Target, the M protein trans-acting positive regulator (MGA) HTH domain protein from Streptococcus ictaluri: MKIDHLMTKDRSAQYQMMRSLHKVKNGLALKDLMTQLKLSKVTLIKYIDQLNHLFKDKEIVACLSSDEDSLYLEMSTYLSWTSIQSLLLEDSLSYQNE

Starting antibody Fv: VH: QVQLQESGPGLVKPSETLSLTCTVSGGSLSSRGSSWGWIRQPPGKGLEWIGSIDYDGITNYNPSLKSRVTISVDTSKNQFSLKMNSMTAADTAVYYCARERRLVLLDGERRDIQFVNYWGQGTLVTVSS VL: QSALTQPPSVSGAPGQRVAISCTGSSANIGGGYGVHWYQQLPRTAPKLLIYGNNRRASGVPDRFSGSQSGTSASLVITGLQPEDEADYFCQSYDSSLDILVFGTGTKVTVL

The predicted pose of the binder on its target:
């Protein structure tokens, strides 16, 4: 899927982060995500905070939680991956709305 | 920070049932990738995993102990418990409650690992008449 | 058996290097489940030291390192300090028994 080419740079990184977490069902090491996405720890934490804020603002029942050197995604069983994907694409397109 | 605290009796008579409770603070029993377990250590000896209950309520027990062990949760109190029937002198040990974490490492081939990231302080249980 | 094998004790003088072996089987260490290490100071609970073979837990000095090869693993302490005197346990997951399996424990003595 080429959906990440329709997003801002920040949202594309956040989309890849969410996709990786969704695939594994368990947590992922922060170091591995930083390497995969070529991000600093500071930037990764910033993206986590932004995503959690977005979920709260849009009343999406999902949360990213960190535990020392790991990151976990918690999602409602009612929430589909497609809903997350659409949320991130929609938000990116709104930013670019001219 | 997650903190774990054991509570229960320190003395149990032979053939009776041990009942221990672990109170969890700083985290939820329902957090994904977590299991809540019990591990014991006889005096001067090594560690033996007793069993755990995961965030979905699925239990897993050491086969050597499974006939005597029940682990349960009380989400309203954020507590989980151990019951062990038919105690004998061989069951005298320090009992630890523990938080187990599941994590995927991607620094090469995918590795699914499971380890204990938080331990309670432990409570000594002596089985004596 | 449901235990990983470790030497009962190792010793070293301050500043020296000690290594602790942990030996299992293809059902656990050899199966890609990682090896984790715990430090147990006298009269205290164990504390996570290393996870995933070689990753230090938060606050653990870099003089502690771990590795795994085949069905065996090793914890190495360089620059040995008096406060490193403790019991050390390895741990993995055993897929044949579906349990967490601990090592027999190694007492490190600082001379």
């Amino acid at each position: 899927m080429k959906i990440d080419h329709l997003m801002t740079k920040d949202r594309s990184a956040q989309y890849q982060m969410m996709r990786s977490l969704h695939k594994v069902k368990n947590g992922l090491a922060l170091k591995d995500l930083m390497t995969q996405l070529k991000l600093s720890k500071v930037t990764l934490i910033k993206y986590i905070d932004q995503l959690n804020h977005l979920f709260k603002d849009k009343e999406i029942v999902a949360c990213l939680s960190s535990d020392e050197d790991s990151l976990y995604l918690e999602m409602s069983t009612y929430l589909s991956w497609t809903s997350i994907q659409s949320l991130l694409l929609e938000d990116s397109l709104s930013y670019q709305n001219e | 920070q997650v903190q774990l605290q054991e509570s229960g009796p320190g003395l149990v008579k032979p053939s009776e049932t041990l009942s221990l409770t672990c109170t969890v603070s700083g985290g939820s029993l329902s957090s994904r990738g977590s299991s809540w377990g019990w591990i014991r250590q006889p005096p001067g000896k090594g560690l033996e995993w007793i069993g755990s209950i995961d965030y979905d309520g699925i239990t897993n027990y050491n086969p050597s102990l499974k006939s005597r062990v029940t682990i349960s949760v009380d989400t309203s109190k954020n507590q989980f418990s151990l019951k062990m029937n038919s105690m004998t002198a061989a069951d005298t040990a320090v009992y630890y409650c523990a938080r187990e974490r599941r994590l995927v490492l991607l620094d090469g081939e995918r590795r699914d690992i499971q380890f204990v990231n938080y331990w309670g302080q432990g409570t000594l249980v002596t089985v004596s008449s | 058996q449901s235990a990983l094998t470790q030497p009962p004790s190792v010793s070293g003088a301050p500043g020296q290097r000690v290594a602790i072996s942990c030996t299992g089987s293809s059902a656990n260490i050899g199966g890609g489940y990682g090896v984790h290490w715990y430090q147990q100071l006298p009269r205290t609970a164990p504390k996570l030291l290393i996870y995933g073979n070689n990753r230090r837990a938060s606050g653990v000095p870099d003089r502690f390192s771990g590795s795994q090869s085949g069905t065996s693993a090793s914890l190495v302490i360089t620059g040995l300090q008096p406060e490193d005197e403790a019991d050390y346990f390895c741990q993995s997951y055993d897929s044949s028994l579906d349990i967490l399996v601990f090592g027999t424990g190694t007492k490190v003595t600082v001379l």

The site combines helix residues (Lys23, Lys31, Asp32, Gln36), strand residues (Ser65, Ser66, Tyr72, Glu74) and two loops, one around Val24 to Ala29 and the other running from Asp67 to Ser70. H: and L: mark the antibody's heavy and light chains, each numbered sequentially, and unprefixed residues belong to the target. "The parent" is the best design so far. All structures and binding effects here are model predictions, not experimental findings.

The first mutation is H:glycine 33 to methionine, in CDR-H1. The starting antibody has no reliable pose, so the glycine has no contacts to describe. The mutation is predicted to improve binding, and this mutant becomes the parent. H:Met33 lies against Ser66, Asp67 and Tyr72, probably supplying a packing surface that glycine lacks.

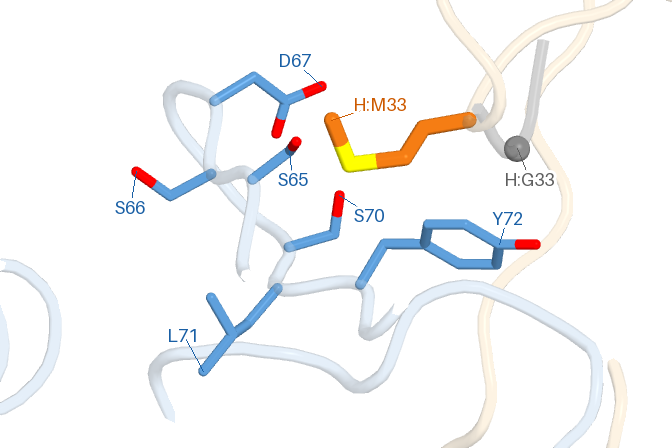
H:glycine 33 to methionine beside Ser66, Asp67 and Tyr72, with the old binder overlaid on the new pose (old side chain gray, new one orange, target residues blue). In every panel, a dashed line is a polar contact in that particular model; the text follows the consensus of the predictions, so the two can differ.

Next is H:aspartate 112 to glycine, at a CDR-H3 residue that only grazes Asn26. This variant is expected to bind far less strongly, and it has no dependable pose. So faint a contact doesn't explain the loss, though glycine may make the long loop too flexible.

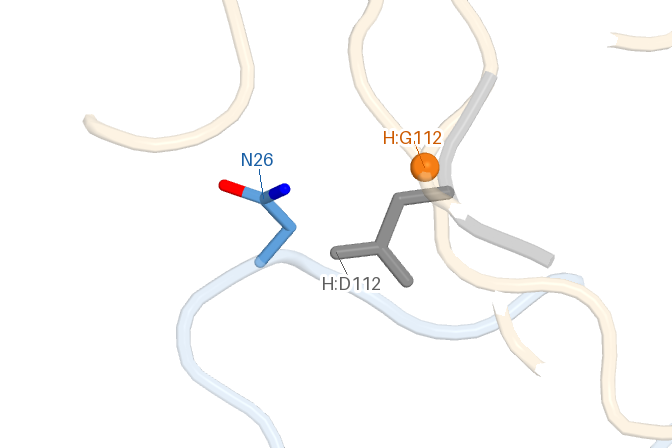
H:aspartate 112 to glycine, with Asn26.

One mutant combines H:leucine 103 to phenylalanine, H:asparagine 117 to arginine and H:tyrosine 118 to serine. The leucine rests on Ser70, while the other two brush Glu68. My guess from the modelling is that the trio greatly strengthens binding, and all three carry forward. H:Phe103 packs against Ala29, Asp69 and Ser70, and H:Arg117 forms salt bridges with Glu68 and Asp69. H:Ser118 makes no lasting contact, and H:Val104 leaves Asn26. A ring spanning both target loops and a positive charge beside the acidic one both make sense, but I can't divide the credit.

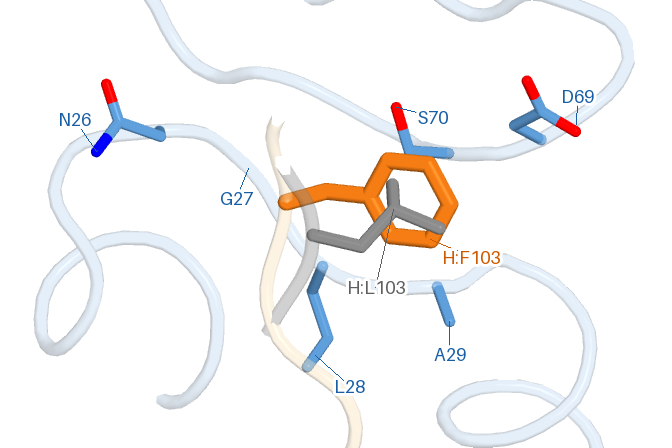
H:leucine 103 to phenylalanine, with Asn26 through Ala29, Asp69 and Ser70.

Now take H:methionine 33 to tyrosine. In this parent the methionine covers Ser65 through Asp67 and Ser70 through Tyr72. Relative to the parent, the mutant is predicted to bind worse. The tyrosine hydrogen-bonds to Ser65 and the Ser66 backbone, and the H:Leu106 backbone gains a bond to Gln36, but packing on Ser70 and Leu71 disappears. The rigid ring may fit less comfortably, and extra hydrogen bonds need not compensate.

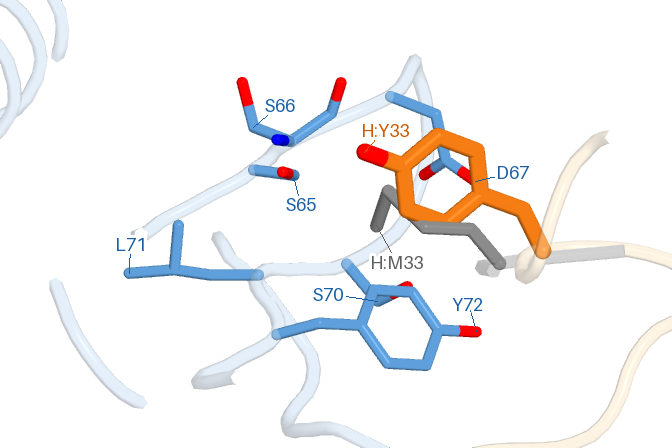
H:methionine 33 to tyrosine, with Ser65 through Asp67 and Ser70 through Tyr72.

Another mutant has H:tyrosine 55 to aspartate, H:phenylalanine 103 to tryptophan and H:arginine 117 to threonine. H:Tyr55 skims Tyr72, H:Phe103 sits on Ala29, Asp69 and Ser70, and H:Arg117 pairs with Glu68 and Asp69. In silico, the set should sharply lower affinity, and no convincing pose emerges. Lost salt bridges, an oversized ring or an added acid near an acidic surface could each be responsible.

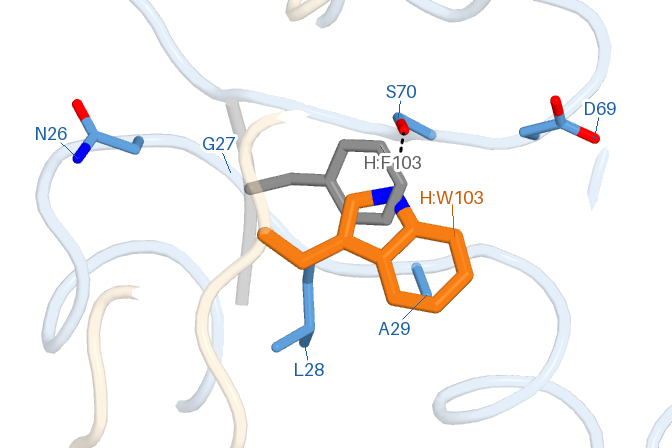
H:phenylalanine 103 to tryptophan, with Asn26 through Ala29, Asp69 and Ser70.

Then come H:leucine 105 to isoleucine, H:phenylalanine 115 to leucine and L:arginine 55 to threonine, together. H:Leu105 lightly touches Ala29 and Asp32, H:Phe115 grazes Asp69, and L:Arg55, in CDR-L2, forms a salt bridge with Asp32. The combination is predicted to weaken binding severely, leaving the pose uncertain. I suspect the missing salt bridge, although the heavy-chain mutations could also disturb the loop.

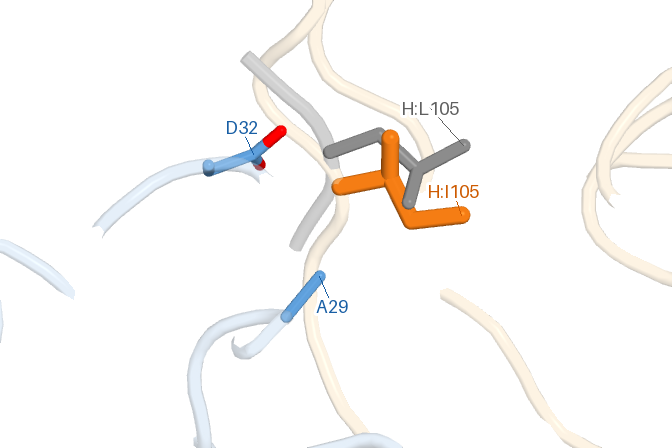
H:leucine 105 to isoleucine, with Ala29 and Asp32.

L:arginine 55 to glutamine changes the partner of Asp32 on its own. This variant is expected to bind much less strongly, with no reliable placement on the target. Glutamine can donate hydrogen bonds but is shorter and neutral, like threonine, which suggests that Asp32 needs arginine's charge or reach.

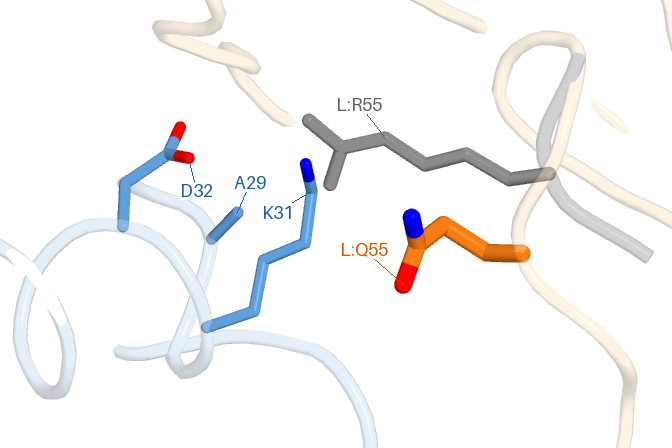
L:arginine 55 to glutamine, with Ala29, Lys31 and Asp32.

H:phenylalanine 103 to glycine removes the ring lying on Ala29, Asp69 and Ser70. My expectation from the model is that this greatly weakens binding. No clear pose remains. Glycine presumably leaves a gap between the target loops and loosens CDR-H3 as well.

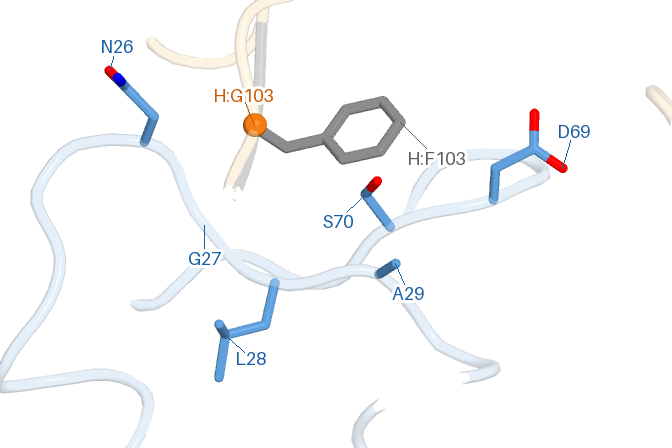
H:phenylalanine 103 to glycine, with Asn26 through Ala29, Asp69 and Ser70.

Next door, H:arginine 102 to aspartate reverses the charge of a residue packed against Asn26. Compared with the parent, it is predicted to bind far worse, and the model cannot place it confidently. Aspartate may be too short to reach Asn26, and a negative charge seems ill-suited to a site this acidic.

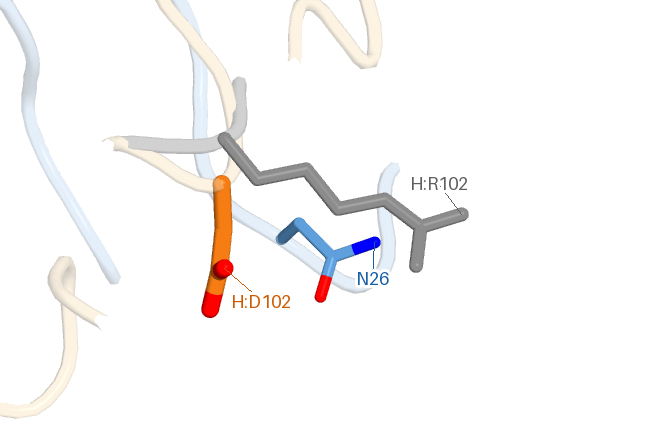
H:arginine 102 to aspartate near Asn26, with the mutant overlaid on the earlier design's pose.

H:methionine 33 to glycine restores the starting residue, removing the side chain that covers Ser65 through Asp67 and Ser70 through Tyr72. In silico, this should hardly alter affinity, and the parent keeps its methionine. The glycine just brushes Tyr72, but H:Arg32 gains hydrogen bonds to the backbones of Lys25 and Leu73, and H:Arg101 gains one to Tyr72. These may compensate, or the improved CDR-H3 may now hold the pose unaided. A mutation that helps early can become dispensable later.

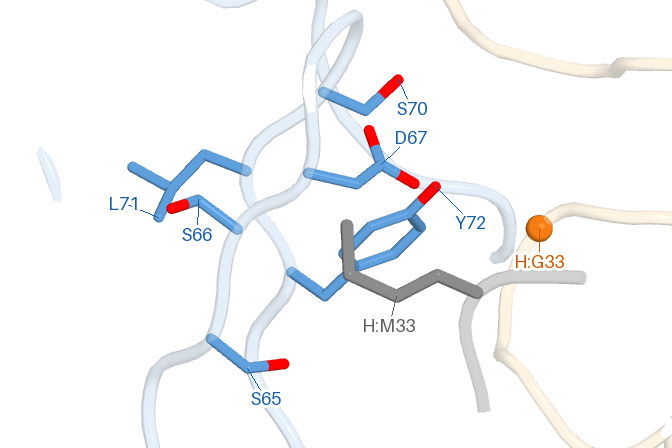
H:methionine 33 to glycine, with Ser65 through Asp67 and Ser70 through Tyr72.

H:arginine 99 to lysine alters a residue in marginal contact with Asp67. It has essentially no predicted effect on binding, so the arginine stays. The lysine finds no steady partner, while H:Phe103 picks up Gly27. There is probably little to lose here, especially as the charge is preserved.

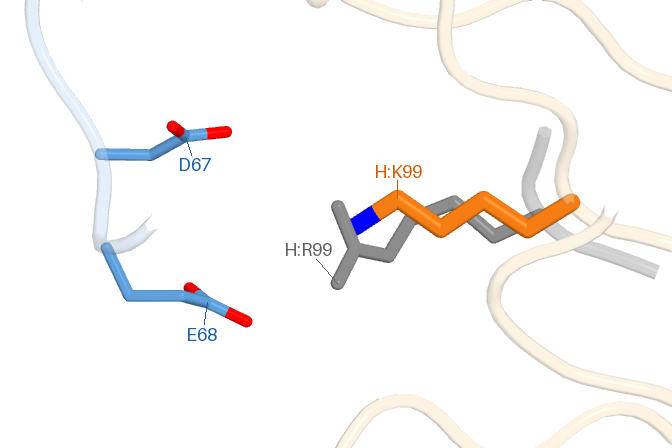
H:arginine 99 to lysine, with Asp67 and Glu68.

The next mutant carries H:tyrosine 55 to tryptophan, H:valine 104 to tyrosine and H:arginine 110 to tryptophan. H:Tyr55 grazes Tyr72, and H:Arg110 grazes Lys23 and Val24. H:Val104 nestles against Val24 and Leu28, its backbone hydrogen-bonded to those of Gly27 and Ala29. This variant is computed to bind far less strongly, and its pose is unresolved. Backbone pairing requires a close approach that tyrosine might block, but either tryptophan could also be at fault.

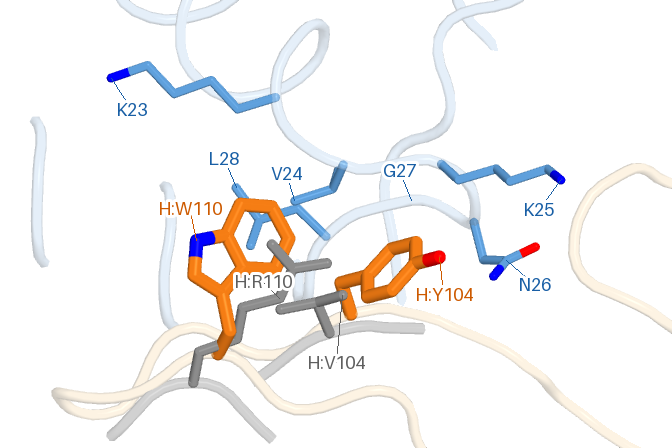
H:valine 104 to tyrosine and H:arginine 110 to tryptophan, with Lys23 through Leu28 and the mutant overlaid on the earlier design's pose.

H:arginine 102 to aspartate also appears alongside H:aspartate 107 to threonine and L:tyrosine 51 to phenylalanine. The arginine leans on Asn26, H:Asp107 skims Asp32, and the framework residue L:Tyr51 skims Asp69. My guess from the prediction is that binding weakens drastically, again without a trustworthy pose. The mutation at H:102 does that alone, so we learn little about its companions beyond their failure to rescue it.

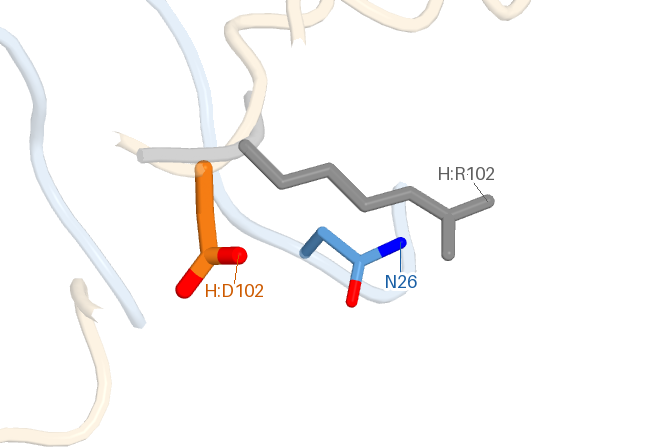
H:arginine 102 to aspartate near Asn26, with the triple mutant overlaid on the earlier design's pose.

Consider H:leucine 106 to methionine. The leucine packs against Leu28 and Asp32, and its backbone hydrogen-bonds to Asp32. Relative to the parent, this mutant is predicted to bind better, and it becomes the new parent. Methionine keeps the Leu28 contact and the backbone bond but no longer packs on Asp32. Its backbone also bonds to Gln36, and the H:Asp107 backbone bonds to Asp32. The unbranched side chain plausibly lets the loop settle more snugly against the helix.

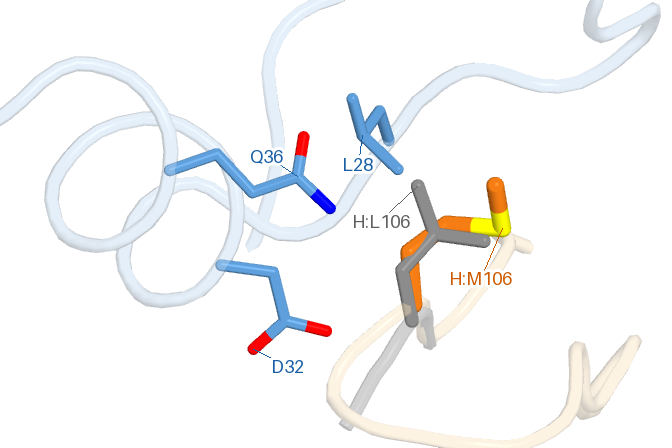
H:leucine 106 to methionine, with Leu28, Asp32 and Gln36.

H:arginine 102 to leucine puts a neutral hydrophobic residue where arginine lies against Asn26. In silico, this should lower affinity a great deal, and no firm pose is found. Since aspartate fares similarly, repulsion can't be the whole story. Arginine's length, positive charge or role in shaping the loop probably matters, though the Asn26 contact doesn't tell us which.

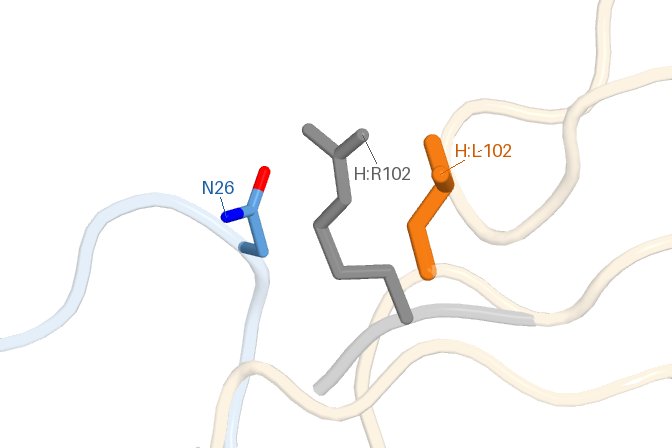
H:arginine 102 to leucine near Asn26, with the mutant overlaid on the earlier design's pose.

Another combination is H:phenylalanine 103 to leucine, H:valine 104 to leucine and H:arginine 117 to valine. H:Phe103 covers Ala29, Asp69 and Ser70, and H:Val104 packs on Val24 and Leu28 while pairing with the Gly27 and Ala29 backbones. H:Arg117 now has its salt bridge with Asp69 alone. The set is predicted to weaken binding greatly, with no credible pose. It removes both the ring and the charge introduced earlier and may crowd the backbone pairing, so no single cause stands out.

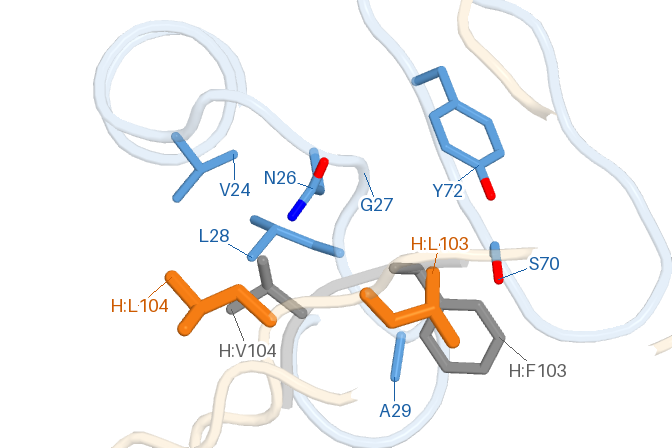
H:valine 104 to leucine and H:phenylalanine 103 to leucine, with Val24, Asn26 through Ala29, Ser70 and Tyr72.

H:arginine 101 to tryptophan replaces a residue that forms salt bridges with Asp67 and Asp69 and a hydrogen bond with Ser70. This variant is expected to bind far less strongly, and the model gives it no settled pose. A bulky neutral ring is likely a poor substitute for a cation between two carboxylates.

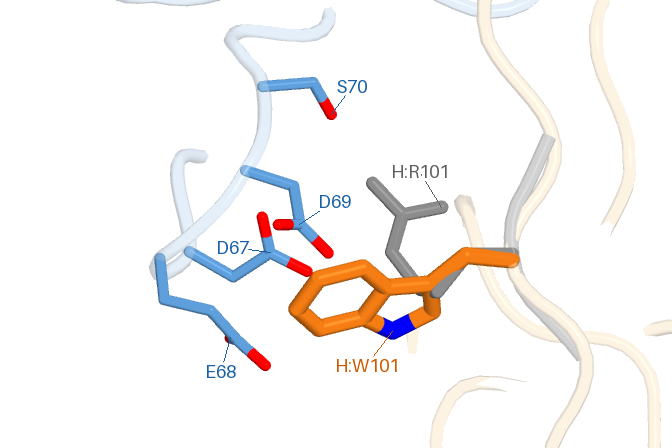
H:arginine 101 to tryptophan, with Asp67 through Ser70 and the mutant overlaid on the earlier design's pose.

The best design overall carries H:Met33, H:Phe103, H:Met106, H:Arg117 and H:Ser118. It is predicted to bind far better than the starting antibody, although the modelled interface is only moderately confident.

Final sequence: VH: QVQLQESGPGLVKPSETLSLTCTVSGGSLSSRMSSWGWIRQPPGKGLEWIGSIDYDGITNYNPSLKSRVTISVDTSKNQFSLKMNSMTAADTAVYYCARERRFVLMDGERRDIQFVRSWGQGTLVTVSS VL: QSALTQPPSVSGAPGQRVAISCTGSSANIGGGYGVHWYQQLPRTAPKLLIYGNNRRASGVPDRFSGSQSGTSASLVITGLQPEDEADYFCQSYDSSLDILVFGTGTKVTVL

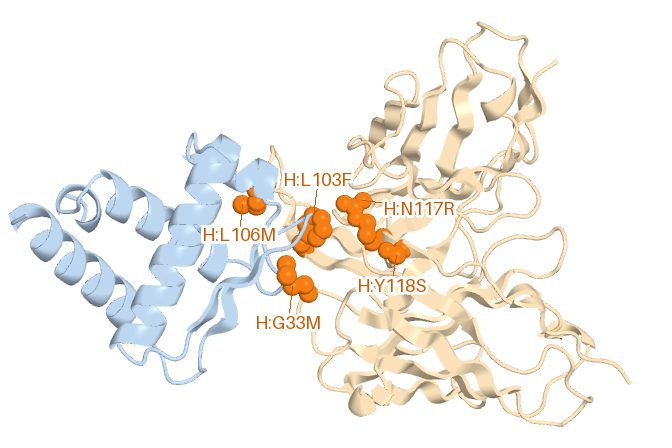
The whole final complex, with the target pale blue, the binder pale orange and side chains that differ from the start as orange spheres.

For this target, the predictions favor positive charges facing the acidic residues. The clearest cases are H:Arg101 at Asp67 and Asp69, and L:Arg55 at Asp32. H:Arg117 also pairs with Asp69, though it is never changed alone. In the final model H:Arg99 reaches Glu68, and H:Arg32 pairs with Glu74 while resting on Tyr72. Arginine is also preferred at H:102, beside Asn26.

The predictions further favor closely fitted hydrophobic residues in CDR-H3. That means phenylalanine at H:103 between the target loops, probably a compact valine at H:104 where the backbones pair, and flexible methionine at H:106 against Leu28. H:33 is more forgiving, accepting methionine or glycine once CDR-H3 has improved, and H:99 tolerates lysine.

On the same computed evidence, avoid neutralizing H:101, H:102 or L:55, putting an acid at H:102, introducing glycine at H:103 or H:112, or placing tyrosine at H:33. Larger residues at H:103 and H:104 look risky too, but that evidence comes only from combined mutations.